A tryptophan in a loop marked one end of the binding site on this target, a carboxypeptidase regulatory-like domain-containing protein from Planctomycetota. The site continued across a proline-bearing loop and several strands to a phenylalanine and a glycine-rich turn. The binder was a 64-residue minibinder that met this surface with two helices.

Target sequence: MSFKTYPTKVTITQKGQPLADASVTLHPLDPNGRGAQGKTDASGVAVMKSFGEGGAMAEGAMPGKYKVLVSKVLVPAGATATEGSDYDAAQSASADPYASAPKPLLPPKYNSWQQTPFECEVKESGPNEFTFDIPE

Starting binder: SIELTDEEIDILLQYIFTLIFDLREEWEEAVKRGGVSEEDRREFREVMRMLERIYRKLLKRRLQ

Structure prediction before any mutation:
């Protein structure tokens, strides 16, 4: 059984608007399948990549059915500390610790194998372009 | 032996997959910066194979 991937794109919208910087994960529904992951760009489009053997990566996804998980977190500005990292380290350290923690921006069900409403099937014949809307 | 619920397996699958992805990104950054040794490359591959093996075992368990 050969490991072959096919170009795969997933577009995510939220309330009909492109959702940028979201992590999209394809979890296989075939026990011999391989997962894929991508991150959405400004147009809400993620180009998927699959993991091979020993850390190798392949563009696209293997044919088969997948659960589709979506997550996005907000990293508060102080958490990255790119602004004034030399000058404001002490001030950032004194900030409310919870204010610096990443905040989930999507309901947890979209990042849950059991609860996600999203599925797709990657086919050799293509095109493998899927769109999912988060209505909330 | 370890007994895990389907939900626990799902969480593990998600986080192991994310870890594999993050470690690969870190590896690619290290390679671009240079200074990685052959020993570093062997260790990276061993860790990745181990994580990939765990992922496959959990996936098969989940989808039996």
């Amino acid at each position: 059984m050969s490991f072959k991937t096919y170009p795969t794109k997933v577009t995510i919208t939220q309330k009909g608007q492109p959702l940028a910087d979201a992590s999209v994960t394809l979890h296989p529904l075939d026990p011999n399948g391989r997962g894929a992951q991508g991150k959405t760009d400004a147009s809400g489009v993620a180009v998927m990549k699959s993991f091979g053997e020993g850390g190798a990566m392949a563009e696209g996804a293997m044919p088969g059915k997948y659960k589709v998980l979506v997550s996005k977190v907000l990293v508060p500005a102080g958490a990255t500390a790119t602004e004034g990292s030399d000058y404001d380290a002490a001030q950032s350290a004194s900030a409310d610790p919870y204010a610096s923690a990443p905040k989930p921006l999507l309901p947890p069900k979209y990042n849950s194998w059991q609860q996600t409403p999203f599925e797709c099937e990657v086919k050799e014949s293509g095109p493998n372009e899927f769109t999912f809307d988060i209505p909330e | 032996s370890i007994e895990l619920t389907d939900e626990e397996i799902d969480i593990l699958l998600q986080y192991i997959f994310t870890l594999i992805f993050d470690l690969r990104e870190e590896w690619e950054e290290a390679v671009k910066r240079g200074g990685v040794s052959e020993e570093d490359r062997r260790e990276f591959r061993e860790v990745m194979r181990m994580l990939e093996r765990i992922y496959r075992k959990l996936l098969k368990r989940r989808l039996q």

All structures and binding effects described here were computed, and none was measured. Each trial made replacements in the binder and was compared with the reference, the best design up to that point. At first this was the starting binder, whose first helix ran past the target's Trp113, Gln37 and Phe51, while its second followed the loop around Pro31 and the turn from Glu53 to Gly55.

## Trial 1: position 52

Changing Glu52 to Lys reduced predicted binding. From the second helix, the glutamate had lain against the target's Glu53 and hydrogen-bonded to the backbone of Gly54 and Gly55. The variant could not be placed with confidence. Lysine cannot accept hydrogen bonds from backbone NH groups, which may have outweighed any attraction to Glu53.

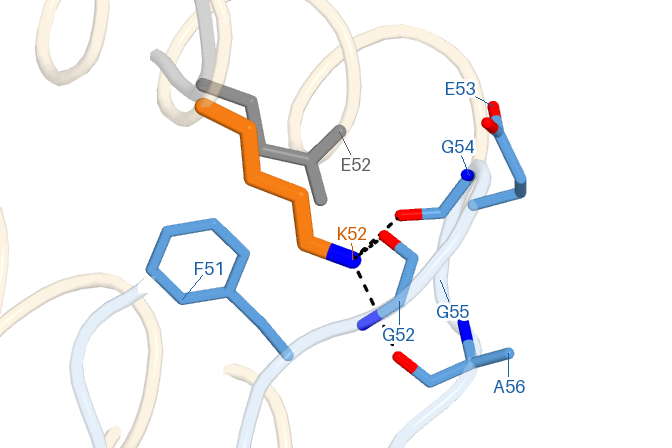
Glu52 to Lys beside target residues Phe51 to Ala56, with the old side chain gray, the new one orange and the target blue. These views use one predicted model apiece and draw its polar contacts as dashes; the text counts only contacts that most of the models share.

## Trial 2: position 55

With Tyr55 to Glu, predicted binding was reduced. This second-helix tyrosine had hydrogen-bonded to the target's His27, and no reliable pose emerged without it. Glutamate probably lacked the reach and ring surface to stand in for it.

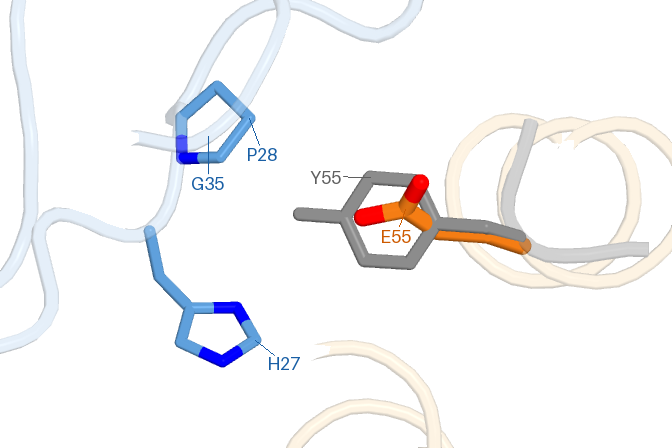
Tyr55 to Glu near the target's His27, Pro28 and Gly35.

## Trial 3: position 52

Glu52 to Ala lowered predicted binding. Alanine only grazed the target's Phe51 and made none of the glutamate's backbone hydrogen bonds. The binder's Phe44 and Met48 also lost contact with the target's Gly55 and Gly54, respectively, suggesting that those bonds had held the turn against the helix.

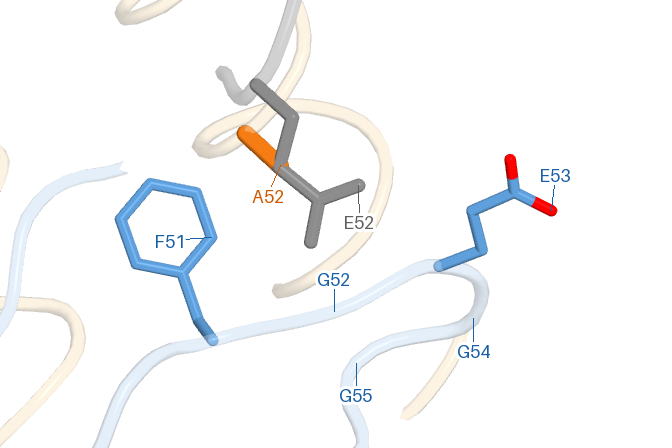
Glu52 to Ala beside target residues Phe51 to Gly55.

## Trial 4: positions 6 and 52

Asp6 to Asn together with Glu52 to Met reduced predicted binding. Position 6, early in the first helix, only brushed the target's Gln114 either way. Methionine rested on the target's Phe51 but gave up the hydrogen bonds to the turn, from which the binder's Arg24, Phe44 and Met48 also lost packing. A nonpolar contact seemed a poor exchange, although the two replacements were not separated here.

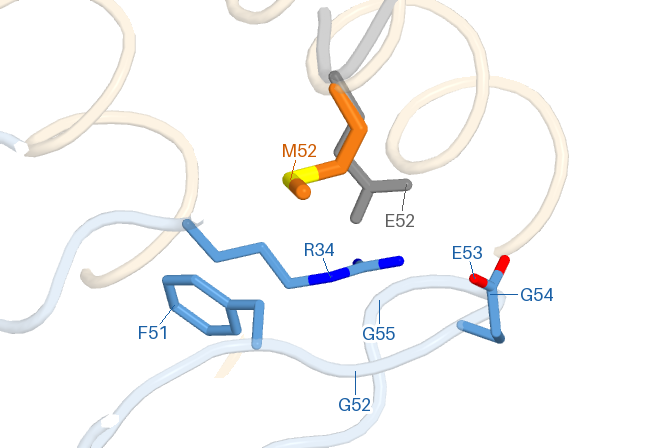
Glu52 to Met with the target's Arg34 and Phe51 to Gly55.

## Trial 5: positions 21 and 52

Predicted binding fell when Phe21 to Tyr was combined with Glu52 to Lys. The first-helix phenylalanine had lain against the target's Gln37, Phe51 and Met57, but the variant gave no dependable pose. Because the lysine was already unfavorable alone, the effect of the added hydroxyl remained unknown.

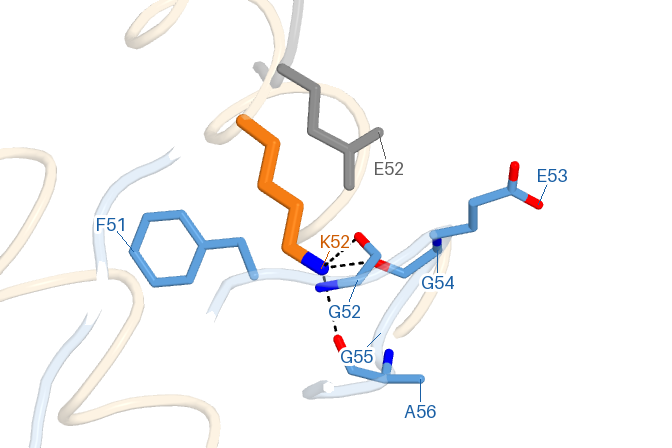
Glu52 to Lys alongside target residues Phe51 to Ala56.

## Trial 6: position 52

On its own, Glu52 to Met reduced predicted binding and left the pose uncertain. The loss in trial 4 therefore did not require Asn6. Methionine is similar to glutamate in length, so the missing polar tip was the likelier problem.

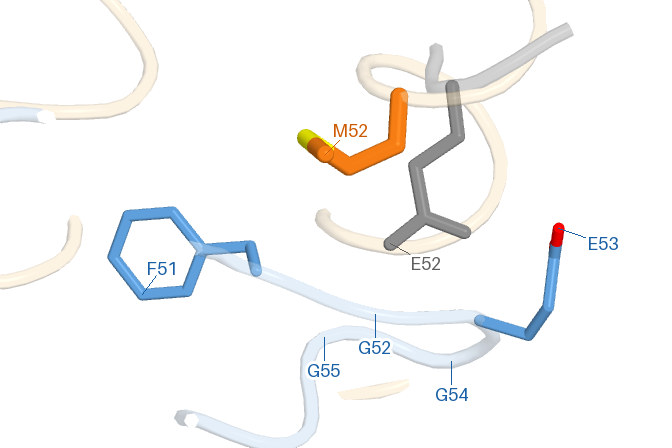
Glu52 to Met next to target residues Phe51 to Gly55.

## Trial 7: position 59

Leu59 to Arg greatly reduced predicted binding. Late in the second helix, the leucine had nestled among the target's Pro28, Pro31 and Trp113. No trustworthy arrangement was found with arginine, plausibly because a long, charged side chain was hard to bury among those rings.

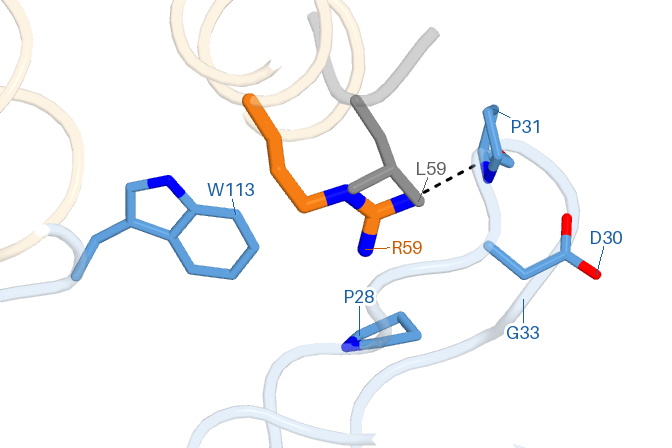
Leu59 to Arg near the target's Pro28, Pro31 and Trp113.

## Trial 8: position 10

Asp10 to Glu left predicted binding essentially unchanged, and the replacement was not kept. Both acids leaned on the target's Trp113 from the first helix. The binder's Gln14 traded a hydrogen bond to the target's Asn111 for one to the Trp113 backbone, apparently an even exchange.

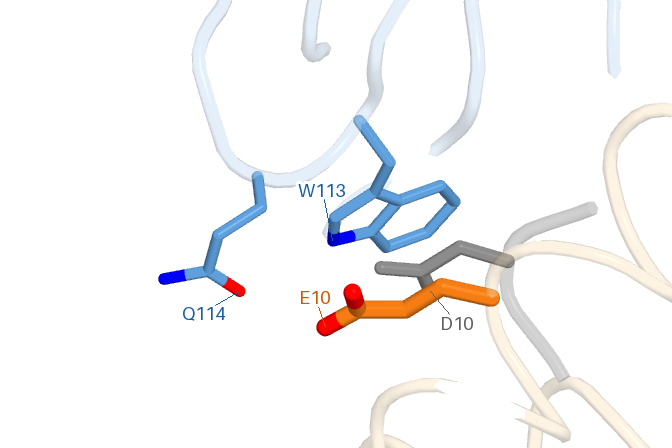
Asp10 to Glu beside the target's Trp113 and Gln114.

## Trial 9: position 63

After Leu63 to Ile, predicted binding was about the same, so leucine stayed. At the end of the second helix, isoleucine kept the contacts with the target's Leu29, Asp30 and Pro31 and also reached Trp113, while the binder's Leu59 slipped off Pro31. Either branched shape appeared to cover this loop.

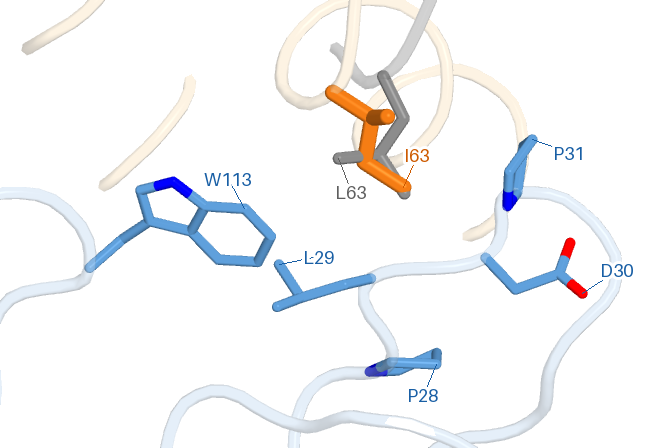
Leu63 to Ile with target residues Pro28 to Pro31 and Trp113.

## Trial 10: positions 10 and 59

The pair Asp10 to Tyr and Leu59 to Ile reduced predicted binding. Both original residues had touched the target's Trp113, and the leucine had also met Pro28 and Pro31. The new pose was too uncertain to interpret, and neither replacement could be blamed individually.

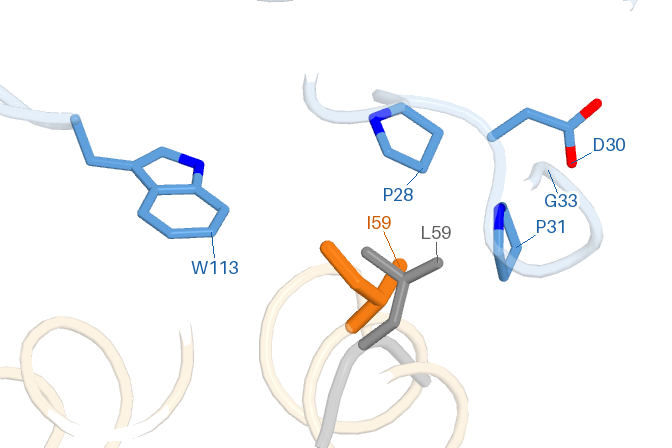
Leu59 to Ile near the target's Pro28, Pro31 and Trp113.

## Trial 11: positions 18 and 52

Thr18 to Asn with Glu52 to Gln improved predicted binding, and this design became the reference. In the first helix, threonine had scarcely reached the target's Gln37, whereas asparagine hydrogen-bonded to it. Gln52 bonded to the backbone of the target's Phe51, Gly52 and Gly54. The binder's Arg49 gained a salt bridge with the target's Glu53, although the binder's Gln14 lost its hydrogen bond to Asn111.

An amide can both donate and accept hydrogen bonds, and it brings no negative charge near Glu53. That may explain why glutamine suited a position where lysine, alanine and methionine had not, but the gain belonged to the pair.

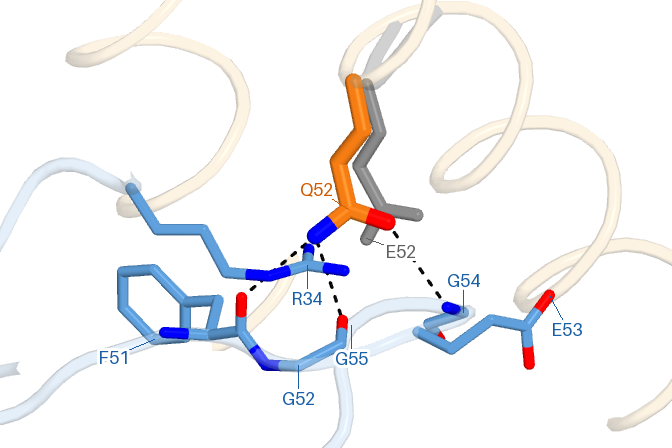
Glu52 to Gln with the target's Arg34 and Phe51 to Gly55.

## Trial 12: position 56

Predicted binding was sharply reduced by Arg56 to Ile. This second-helix arginine had only skimmed the target's Pro31, and isoleucine only skimmed Arg34. Elsewhere, the binder's Arg24, Met48 and Arg49 lost packing against the target's Phe51, Gly54 and Glu53, respectively, while the binder's Phe21 gained Met57. The faint contacts at position 56 itself did not explain so large a drop.

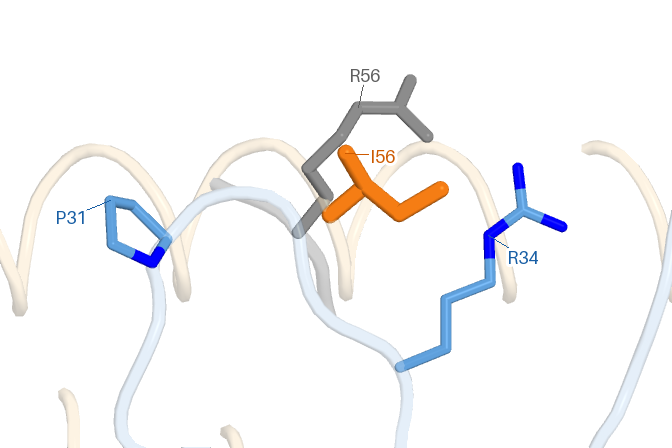
Arg56 to Ile near the target's Pro31 and Arg34.

## Trial 13: position 17

Phe17 to Leu improved predicted binding and was carried forward. From the middle of the first helix, the ring had spread over the target's Thr25, His27, Gly35, Ala36, Gln37 and Phe51. Leucine kept only His27, Gly35 and Phe51. The binder's Gln14, however, left the target's Leu69 and Asn111 and hydrogen-bonded to Thr25 and His27. The smaller side chain seemed to make room for a polar neighbor to reach the strand.

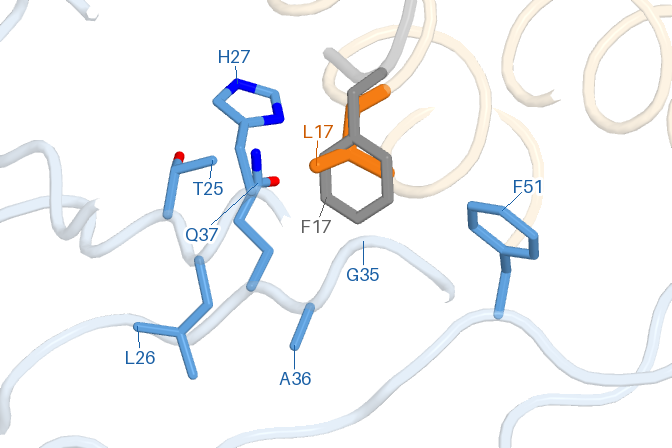
Phe17 to Leu over target residues Thr25 to His27, Gly35 to Gln37 and Phe51.

## Trial 14: position 60

Lys60 to Leu made little difference to predicted binding and was not adopted. Both side chains lay against the target's Pro31 from the second helix, suggesting that a hydrocarbon surface sufficed there. The binder's Gln52 lost its hydrogen bond to the target's Gly54, while the binder's Arg56 was no longer close to the like-charged Arg34 of the target.

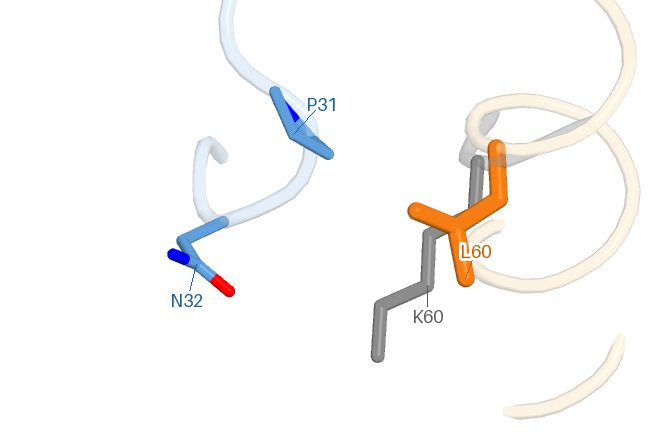
Lys60 to Leu beside the target's Pro31 and Asn32.

## Trial 15: position 21

With Phe21 to Val, predicted binding was roughly unchanged, and the reference kept phenylalanine. The ring had covered the target's Ala36, Gln37, Lys49, Ser50 and Met57, whereas valine touched just Gln37 and Phe51. The binder's Asn18 lost its bond to Gln37, but its Arg24 and Met48 gained contact with the target's Phe51 and Gly54. Such rearrangements may have offset the smaller footprint.

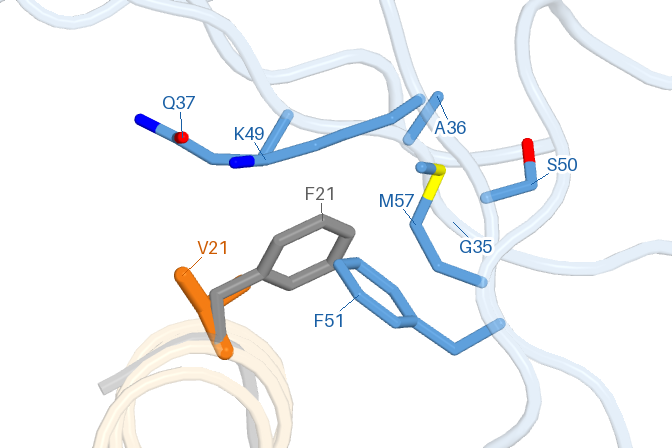
Phe21 to Val near the target's Gln37, Lys49, Phe51 and Met57.

## Trial 16: position 24

Replacing Arg24 with Gly improved predicted binding, giving a new reference. The first-helix arginine had hydrogen-bonded to the backbone of the target's Gly55 and leaned on Met57, while glycine hardly touched Phe51. The gains appeared elsewhere. The binder's Glu25 formed a salt bridge with the target's Lys49, its Met48 reached Phe51, and its Arg49 made a backbone-to-backbone hydrogen bond with Glu53.

The binder's Leu17 and Gln52 lost contact with Phe51, and its Phe21 with Met57. Glycine usually destabilizes a helix, but removing the bulky arginine may have let the binder settle more favorably.

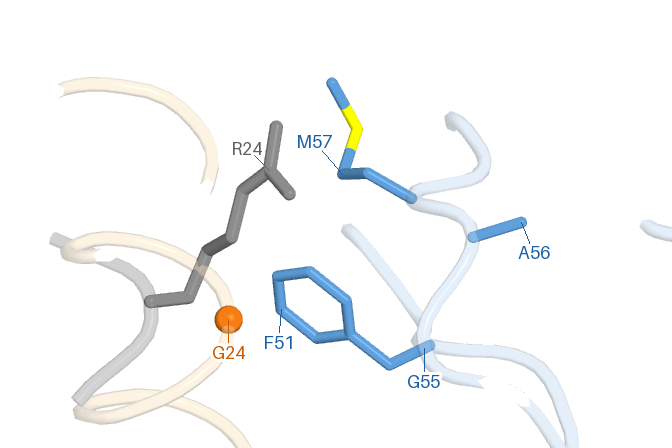
Arg24 to Gly near the target's Phe51, Gly55, Ala56 and Met57.

## Trial 17: positions 56 and 59

Arg56 to Lys plus Leu59 to Ile left predicted binding effectively unchanged, and neither was retained. In this reference, the arginine formed a salt bridge with the target's Glu53 but also sat near the positive Arg34. Lysine instead hydrogen-bonded to the target's Asn32. Ile59 kept Pro28 and Trp113 but lost Pro31. Preserving a charge at 56 and a nonpolar residue at 59 probably accounted for the tolerance, which also cast some suspicion on Tyr10 in trial 10.

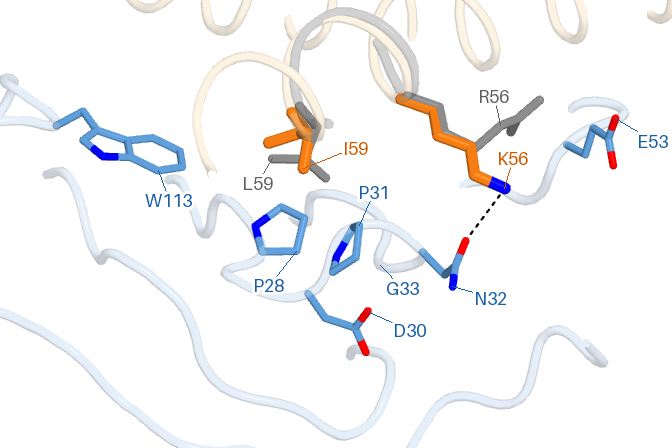
Arg56 to Lys and Leu59 to Ile near the target's Pro28, Pro31, Asn32, Glu53 and Trp113.

## Trial 18: positions 25 and 28

Predicted binding held about steady with Glu25 to Tyr and Glu28 to Ala, so the reference stood. Late in the first helix, tyrosine replaced the salt bridge to the target's Lys49 with packing against Lys49 and Met57, apparently a comparable interaction. Position 28 made only glancing contact with Met57 in either form.

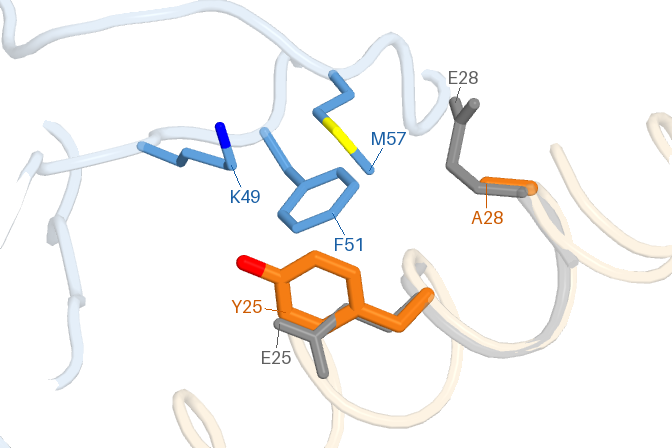
Glu25 to Tyr and Glu28 to Ala beside the target's Lys49, Phe51 and Met57.

## Trial 19: positions 20 and 28

Ile20 to Phe with Glu28 to His reduced predicted binding. In the first helix, isoleucine had touched the target's Phe51, and the larger ring extended to Gly55 and Met57 as well. Histidine made no lasting contact. Neighboring contacts shifted, with the binder's Phe21 moving from Phe51 to Met57 and its Phe44 losing the target's Gly55. Crowding at position 20 was a plausible cause, though it was not tested alone.

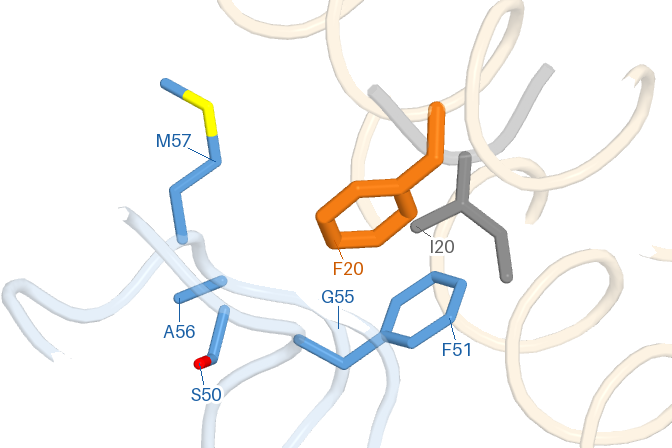
Ile20 to Phe near the target's Ser50, Phe51 and Gly55 to Met57.

## The final design

The best design was the reference from trial 16, carrying Phe17 to Leu, Thr18 to Asn, Arg24 to Gly and Glu52 to Gln. Its predicted binding was greatly improved over the start, and its interface was modelled with confidence.

Final binder: SIELTDEEIDILLQYILNLIFDLGEEWEEAVKRGGVSEEDRREFREVMRMLQRIYRKLLKRRLQ

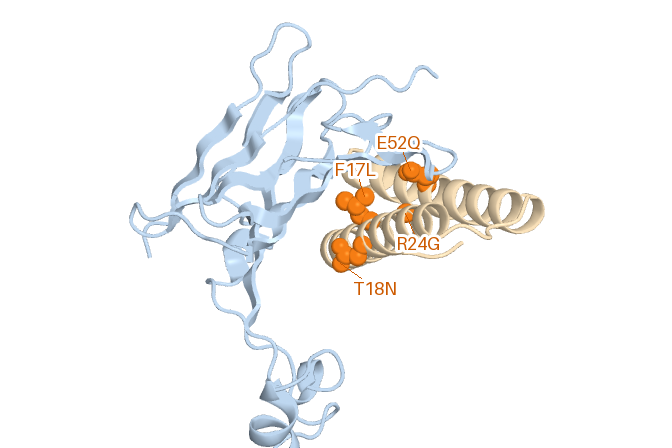
The whole final complex, with the target pale blue, the binder pale orange and the side chains that differ from the start as orange spheres.

## What the predictions favored

At the target's glycine-rich turn, the predictions favored a side chain at binder position 52 able to hydrogen-bond to the backbone, with glutamine, introduced alongside Asn18, in the best design. Lysine, alanine and methionine were disfavored there. Along the strands, they favored the binder's Tyr55 against the target's His27, and a modest hydrophobic residue at 17 that left room for the binder's Gln14 to bond to Thr25 and His27. Asn18 supplied a polar partner for the target's Gln37.

Around the target's Phe51, nonpolar residues at binder positions 20, 21 and 48 carried the packing, and extra bulk showed no advantage. Glycine outperformed arginine at 24, valine matched phenylalanine at 21, and phenylalanine at 20 was part of an unfavorable pair.

At the target's Pro28, Pro31 and Trp113, the predictions favored branched aliphatic side chains at binder positions 59 and 63, while either acid served at 10. Positions 25 and 60 accepted charged or uncharged residues. The clearest things to avoid were arginine at 59 and isoleucine in place of the positive residue at 56, which caused the largest predicted losses.